The target is a Beta-Ig-H3/fasciclin protein from Euryarchaeota, possibly a single domain of it: MKSILATLRESGSFDVFLDLVRTAGMEERLSTEGPYTLFVPDDDAFHEISRPELEAIRRNADRLGDTLNYHIVPGVHSMIDLLGIRTLRSLQGGDLAVEVAPEGVLVNDVAVVEADAWCTNGICHAVSALLLPPVARAVAVHG

The starting binder is a nanobody: QVQLQESGGGLVQPGGSLRLSCAASGTSSRLGRMGWYRQAPGKERELVASIIRTGSAYYAESVEGRFTISRDNVKNTLYLQMNSLKPEDTAMYYCRDISTGSWGQGTQVTVSS

Predicted starting complex, target first:
Amino acid sequence: MKSILATLRESGSFDVFLDLVRTAGMEERLSTEGPYTLFVPDDDAFHEISRPELEAIRRNADRLGDTLNYHIVPGVHSMIDLLGIRTLRSLQGGDLAVEVAPEGVLVNDVAVVEADAWCTNGICHAVSALLLPPVARAVAVHG
Amino acid sequence: QVQLQESGGGLVQPGGSLRLSCAASGTSSRLGRMGWYRQAPGKERELVASIIRTGSAYYAESVEGRFTISRDNVKNTLYLQMNSLKPEDTAMYYCRDISTGSWGQGTQVTVSS
């Protein structure tokens, strides 16, 4: 069993996310801190976000750090645990909405595509898109 | 297939306000993540704001504090309130159903110099 960082590197499917982690200087967090639950977009997940949008996040150190921390939740939450959870508080401070739908578990309306990768310092769940942290406050939703 | 139709664009002076609307039709499925994008001449289309079903919203740095995205899940309508408009906000604005990748046809916003 390896750290979150080492597990992602060994997979070969998380190169874009790992590059963002390195750019933010957050490799130590994923190798030694925890225990954490990481919701990690695989390389295919980055097809959803446009190049200008991703670059805008990447070049702003505060937004990049906030975005990456939004993918990290304190504690270990397995897929089974997620079935009973409606919200999780990220390290960024914003909440992640968890929903069980016919197509599977959704986090902020983003699908969990591969779950329960156990690591020495937590657990990883692959997701189908980059999770974007909310800014300021939730907006009104009617209905 | 979901059909998206934007409205509310137009010409406005710097410092002014506009409210964009996007009506979604042609689907019985609940809508997932929705967003507003914009494209200025000669530039790539960029995300302006997005919102999930529960109301959690994300904003591009350039519009944070000035724009507010909202949605009506009963009417399947998405809104963008744009305040303190600047000439650099001039662009074609597009509604998107992010979860499916569907785009609207766009509405022009022009902030006069």
């Amino acid at each position: 069993m390896k750290s979150i960082l080492a597990t992602l590197r060994e997979s070969g499917s998380f190169d874009v996310f790992l590059d963002l982690v390195r750019t933010a200087g957050m490799e130590e967090r994923l190798s030694t801190e925890g225990p954490y639950t990481l919701f990690v977009p695989d390389d295919d997940a980055f097809h959803e976000i446009s190049r200008p949008e991703l670059e805008a996040i990447r070049r702003n150190a505060d937004r990049l750090g906030d975005t990456l921390n939004y993918h990290i939740v304190p504690g270990v939450h397995s897929m089974i645990d997620l079935l009973g959870i409606r919200t999780l508080r990220s390290l960024q401070g914003g909440d992640l909405a968890v929903e069980v739908a016919p197509e599977g578990v959704l986090v902020n309306d983003v699908a969990v595509v591969e779950a329960d990768a156990w690591c020495t310092n937590g657990i990883c769940h692959a997701v189908s898109a980059l999770l974007l942290p909310p800014v300021a406050r939730a907006v009104a939703v009617h209905g | 297939q979901v059909q998206l139709q934007e409205s509310g664009g137009g010409l406005v002076q710097p410092g002014g306000s506009l409210r964009l609307s996007c009506a979604a039709s042609g689907t019985s499925s609940r809508l997932g993540r929705m967003g507003w994008y914009r494209q200025a001449p000669g530039k790539e289309r960029e995300l302006v704001a997005s919102i999930i079903r529960t109301g959690s919203a994300y904003y591009a740095e350039s519009v944070e504090g000035r724009f507010t995205i909202s949605r009506d899940n009963v009417k399947n309508t998405l809104y963008l309130q744009m305040n303190s408009l600047k000439p650099e906000d001039t662009a074609m604005y597009y509604c998107r159903d992010i979860s499916t990748g569907s785009w609207g046809q766009g509405t022009q916003v022009t902030v006069s110099s």

Residues are numbered sequentially along each chain, without an antibody numbering scheme. All structures and binding effects here are computational predictions, not experimental measurements.

The site on the target combines charged helical residues (E48, R51, E53, R63), an acidic patch (E99, D109) and a largely nonpolar loop (L132, P133, V135). The nanobody meets it with all three complementarity-determining regions (CDRs) and part of its framework. Each candidate is compared with the parent sequence, the best design so far.

## Candidate 1: T54Q

T54Q, in CDR2, is predicted to be helpful. Threonine only grazes target A97 and V141, and the longer glutamine does the same, so the contacts do not explain the gain. Q54 joins the parent sequence.

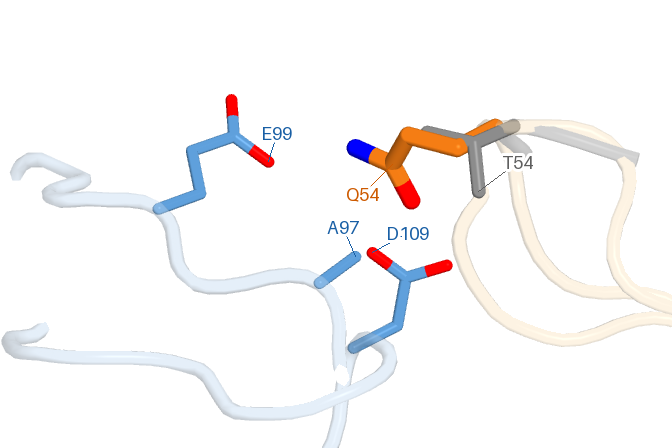
T54Q near target A97, E99 and D109, with the old side chain gray, the new one orange and target residues blue. Dashes in these pictures mark polar contacts in a single prediction; the text goes by what most predictions agree on, which may be fewer bonds.

## Candidate 2: G32T+G55A

This pair is predicted to be very harmful and is dropped. G32 in CDR1 lightly touches target D109, and G55 in CDR2 brushes target V139 and V141. With both replaced, no reliable binding pose emerges. Glycine fits tight spaces and unusual backbone angles, which could matter at either position.

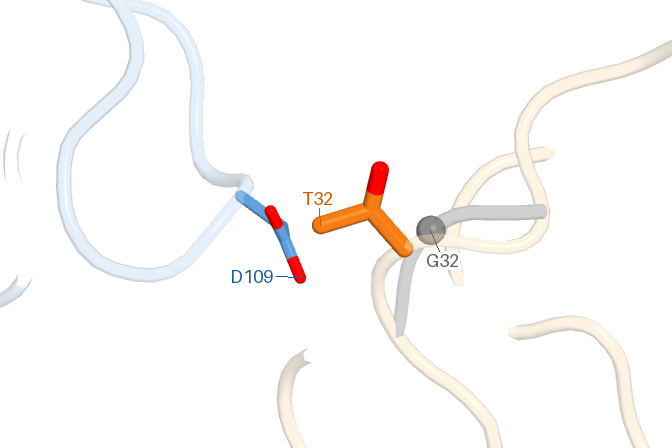
G32T overlaid on the parent pose, beside target D109.

## Candidate 3: Y58G

Removing a CDR2 side chain with Y58G is predicted to be strongly harmful. The tyrosine hydrogen-bonds to target R63 and rests against target L132. Glycine can replace neither contact, and the complex becomes uncertain. Y58 stays.

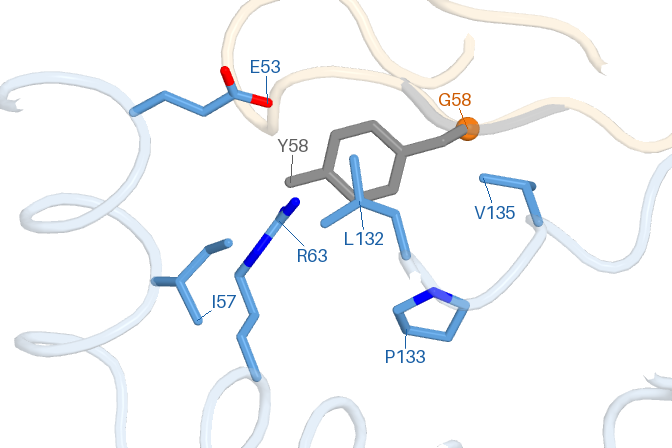
Y58G overlaid on the parent pose, near target E53, R63 and L132.

## Candidate 4: Y58F

The conservative replacement Y58F is also predicted to be very harmful. Phenylalanine keeps the ring but lacks the hydroxyl that bonds to target R63. The absence of a dependable pose suggests that aromatic packing alone is insufficient, and tyrosine is retained.

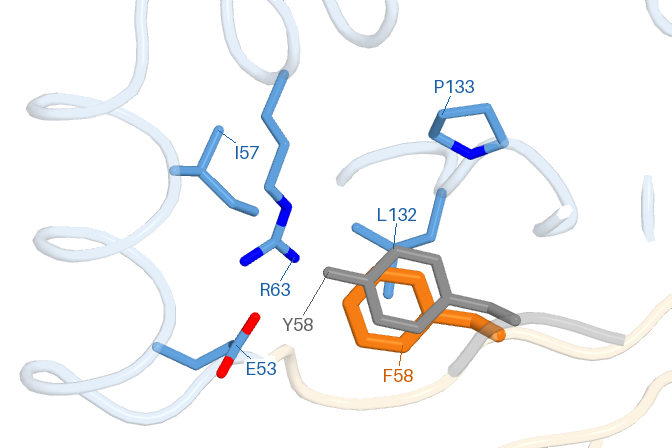
Y58F among target E53, I57, R63, L132 and P133.

## Candidate 5: I98S

In CDR3, I98S is predicted to be helpful. Isoleucine presses against target E48, whereas serine only skims target E48 and D109. Elsewhere, binder R33 and Y37 gain hydrogen bonds to the backbones of target D109 and E48, respectively, and binder L47 settles against target I49. A small polar side chain may suit these acidic surroundings and let its neighbors approach more closely. S98 is carried forward.

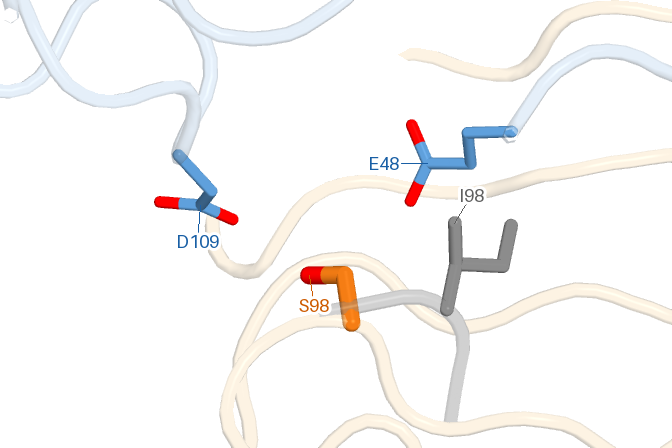
I98S with target E48 and D109.

## Candidate 6: G32S

G32S is predicted to be severely harmful and is not kept. Glycine sits at the edge of contact with target D109, and with serine the binder cannot be placed reliably. This single replacement suggests that position 32 lacks room for a side chain or needs glycine's backbone freedom.

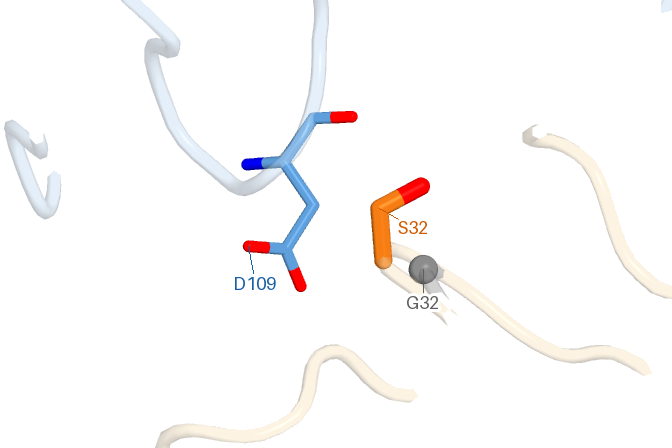
G32S overlaid on the parent pose, beside target D109.

## Candidate 7: S28N+R30T

Together, these CDR1 replacements are predicted to be helpful. Position 28 has no lasting target contact before or after, and T30 gives up the salt bridge between R30 and target E99. Meanwhile, binder R33 moves its hydrogen bond from the backbone of target D109 to that of L130 and gains packing against target L132. This rearrangement may outweigh the lost bridge, although neither replacement can be credited alone. Both enter the parent sequence.

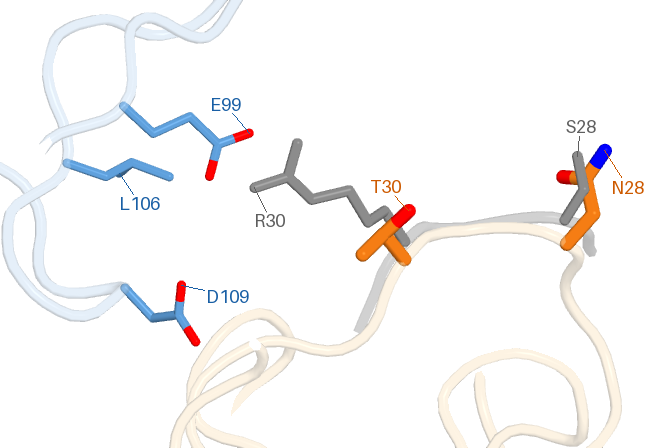
S28N+R30T with target E99, L106 and D109.

## Candidate 8: Y58L

Y58L is predicted to be very harmful and is discarded. In the current parent sequence, Y58 hydrogen-bonds to target E53 and R63 and lies against target E53, L132 and P133. Leucine yields no trustworthy pose, probably because it offers nonpolar bulk without tyrosine's reach or hydroxyl.

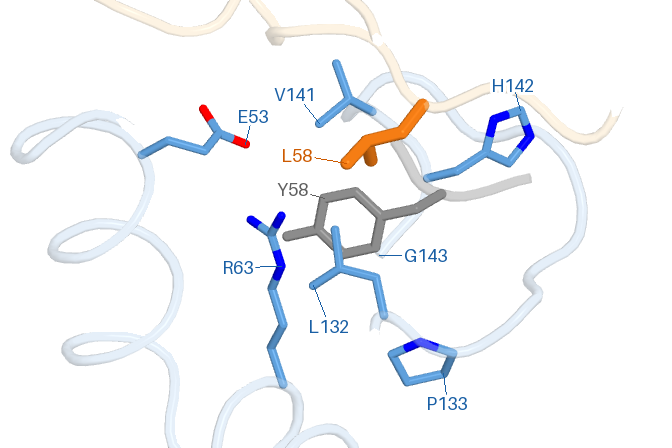
Y58L near target E53, R63, L132 and P133.

## Candidate 9: R53H

The CDR2 replacement R53H is predicted to be highly harmful. Arginine forms salt bridges with target E99 and D109, and its backbone also hydrogen-bonds to D109. Histidine, shorter and mostly neutral, is unlikely to span both carboxylates, and the binding geometry is left unresolved. R53 remains.

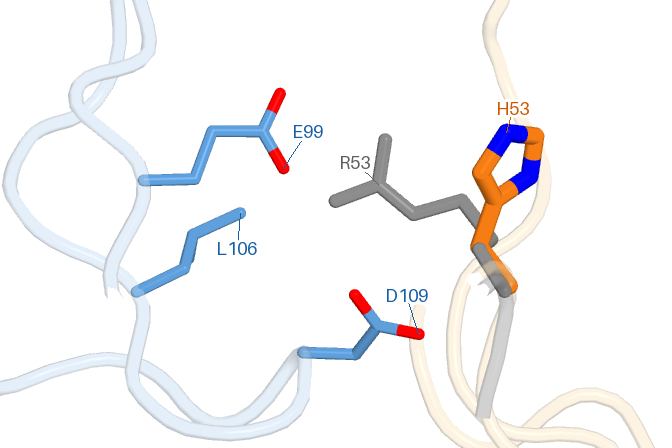
R53H overlaid on the parent pose, near target E99, L106 and D109.

## Candidate 10: R33M+S56M

Introducing these two methionines is predicted to be very harmful. R33 in CDR1 forms a salt bridge with target E48, in addition to its contacts with target L130 and L132. S56 in CDR2 only brushes target P134. The candidate has no reliable pose and is dropped. Loss of the arginine is a plausible cause, but the pair does not isolate it.

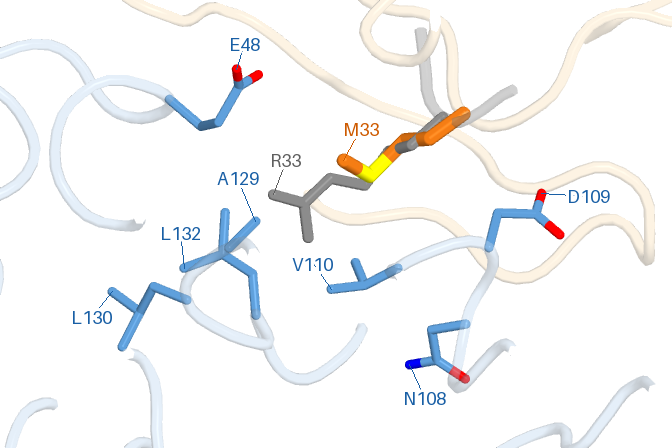
R33M among target E48, D109, L130 and L132.

## Candidate 11: R33F

On its own, R33F is predicted to be strongly harmful. Phenylalanine could in principle cover target L132, but it cannot pair with target E48 or donate a hydrogen bond to the backbone of target L130. No convincing complex results, suggesting that these polar contacts matter. R33 is kept.

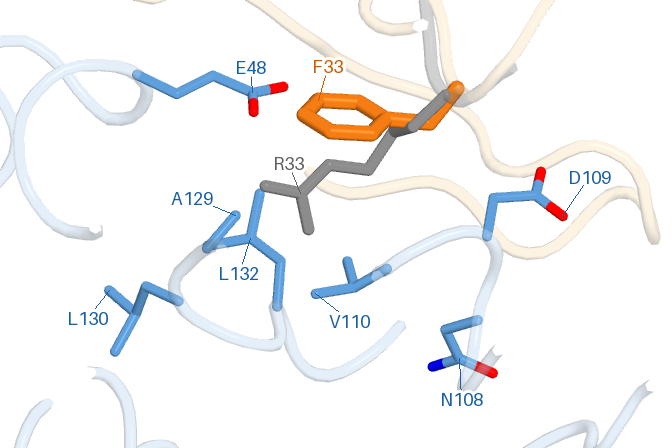
R33F overlaid on the parent pose, near target E48, L130 and L132.

## Candidate 12: Y58K

Y58K is predicted to be very harmful and is set aside. The binder again lacks a dependable pose. Lysine has no ring to lay against target L132 and P133, and although its charge could suit target E53, it may be repelled by target R63.

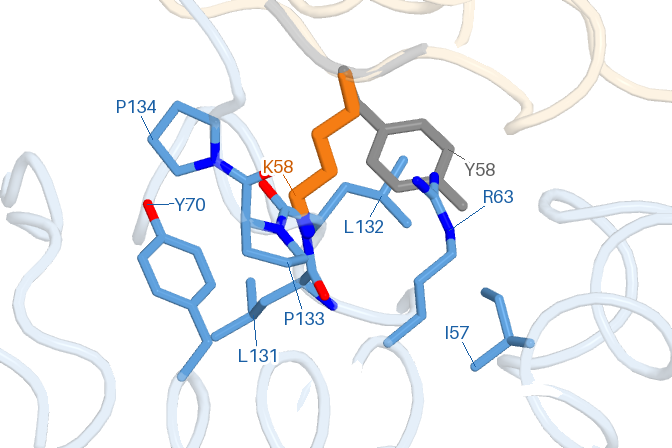
Y58K overlaid on the parent pose, near target R63, L132 and P133.

## Candidate 13: G32Y+I52P

This combination is predicted to be severely harmful. In the parent sequence, G32 grazes target D109, while I52 in CDR2 rests on target N108 and D109. Tyrosine may crowd the first position and proline may distort the backbone at the second. Either could explain why no clear pose emerges, and neither is retained.

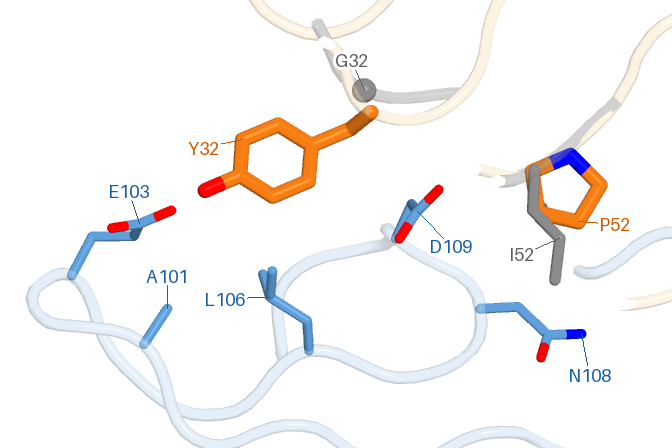
G32Y+I52P overlaid on the parent pose, near target L106, N108 and D109.

## Candidate 14: R53M+Y58N

Changing both CDR2 residues is predicted to be very harmful. Methionine removes the charge facing target E99 and D109, and asparagine removes the ring against target L132 and P133. The binder cannot be placed with confidence, and the two effects cannot be separated. The parent sequence stands.

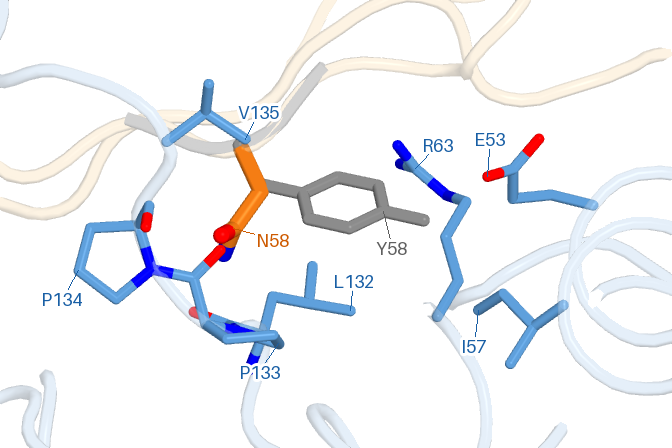
Y58N overlaid on the parent pose, near target E53, R63, L132 and P133.

## Candidate 15: S50I+S56N

S50I+S56N, in CDR2, is predicted to be harmful. The serines only skim target L132 and P134, whereas I50 and N56 pack against them, respectively. Binder S98 also gains a hydrogen bond to target E48. However, binder R33 trades its packing against target L132 for V110, and binder Y58 loses its packing against target P133. The larger side chains may displace more valuable contacts than they add, and the pair is dropped.

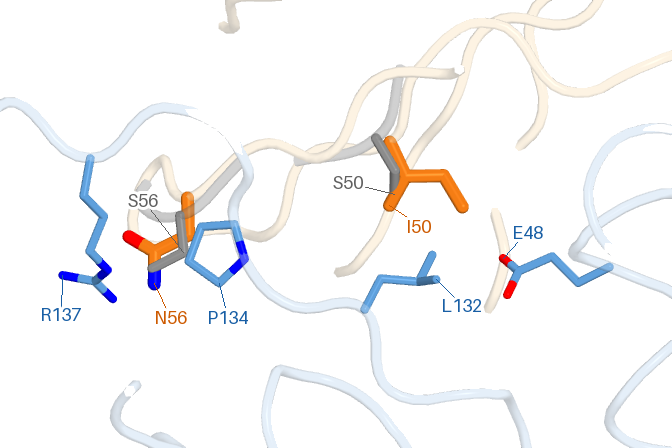
S50I+S56N with target E48, L132, P134 and R137.

## Candidate 16: R33F+Y59W

These two aromatic replacements are predicted to be highly harmful and are not adopted. Y59 in CDR2 lies against target V135 and bonds through its backbone to target R63. The candidate has no reliable pose, but neither does R33F alone, which removes the salt bridge to target E48. Little can therefore be concluded about W59.

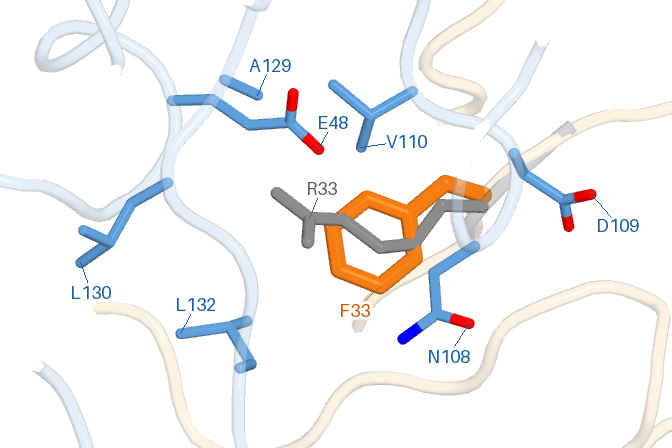
R33F overlaid on the parent pose, among target E48, D109, L130 and L132.

## Candidate 17: I51P

I51P, in CDR2, is predicted to be very harmful and is discarded. I51 has no persistent target contact in the parent sequence, so lost contacts do not explain why the complex becomes uncertain. Proline restricts the backbone and removes an amide hydrogen, which may disturb neighboring binder residues I52 and R53.

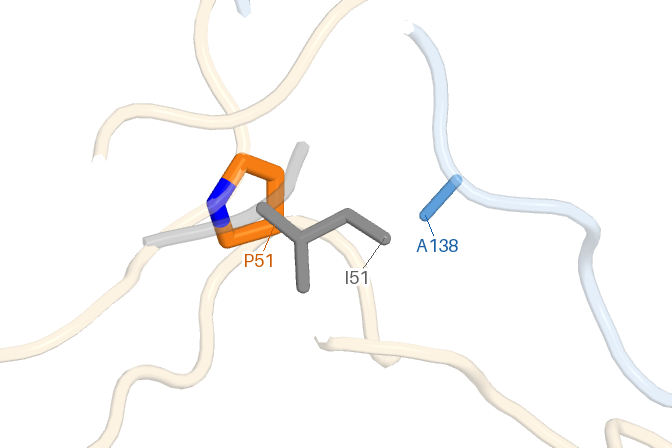
I51P overlaid on the parent pose, with target A138.

## The resulting design

The best design is candidate 7, which carries S28N+R30T+T54Q+I98S: QVQLQESGGGLVQPGGSLRLSCAASGTNSTLGRMGWYRQAPGKERELVASIIRQGSAYYAESVEGRFTISRDNVKNTLYLQMNSLKPEDTAMYYCRDSSTGSWGQGTQVTVSS

It is predicted to be far better than the starting binder, and its interface is modelled with confidence.

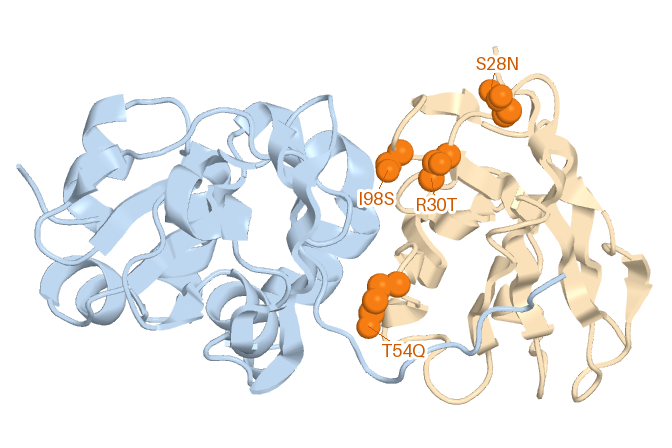
The final complex, with the target pale blue, the binder pale orange and side chains that differ from the start as orange spheres.

## What this target wants from a binder

The predictions favor long, positive side chains facing the acidic residues: binder R33 against target E48, and binder R53 against target E99 and D109. At binder position 58 they favor tyrosine, whose ring meets target L132 and P133 while its hydroxyl reaches target E53 and R63. Even phenylalanine is a poor substitute.

Other modelled contacts, not tested individually, extend this core. Framework E44 and E64 form salt bridges with target R51 and R63, respectively. Binder L47 rests on target I49, binder I52 on target N108 and D109, and binder A57 and Y59 engage target V135.

The predictions also favor glycine at binder position 32, a small polar serine at 98, glutamine at 54 and the N28/T30 pair, all with little or no direct target contact. They argue against proline at 51, against enlarging 50 and 56 together, and against giving up the charges of R33 and R53 or the hydroxyl-bearing ring of Y58.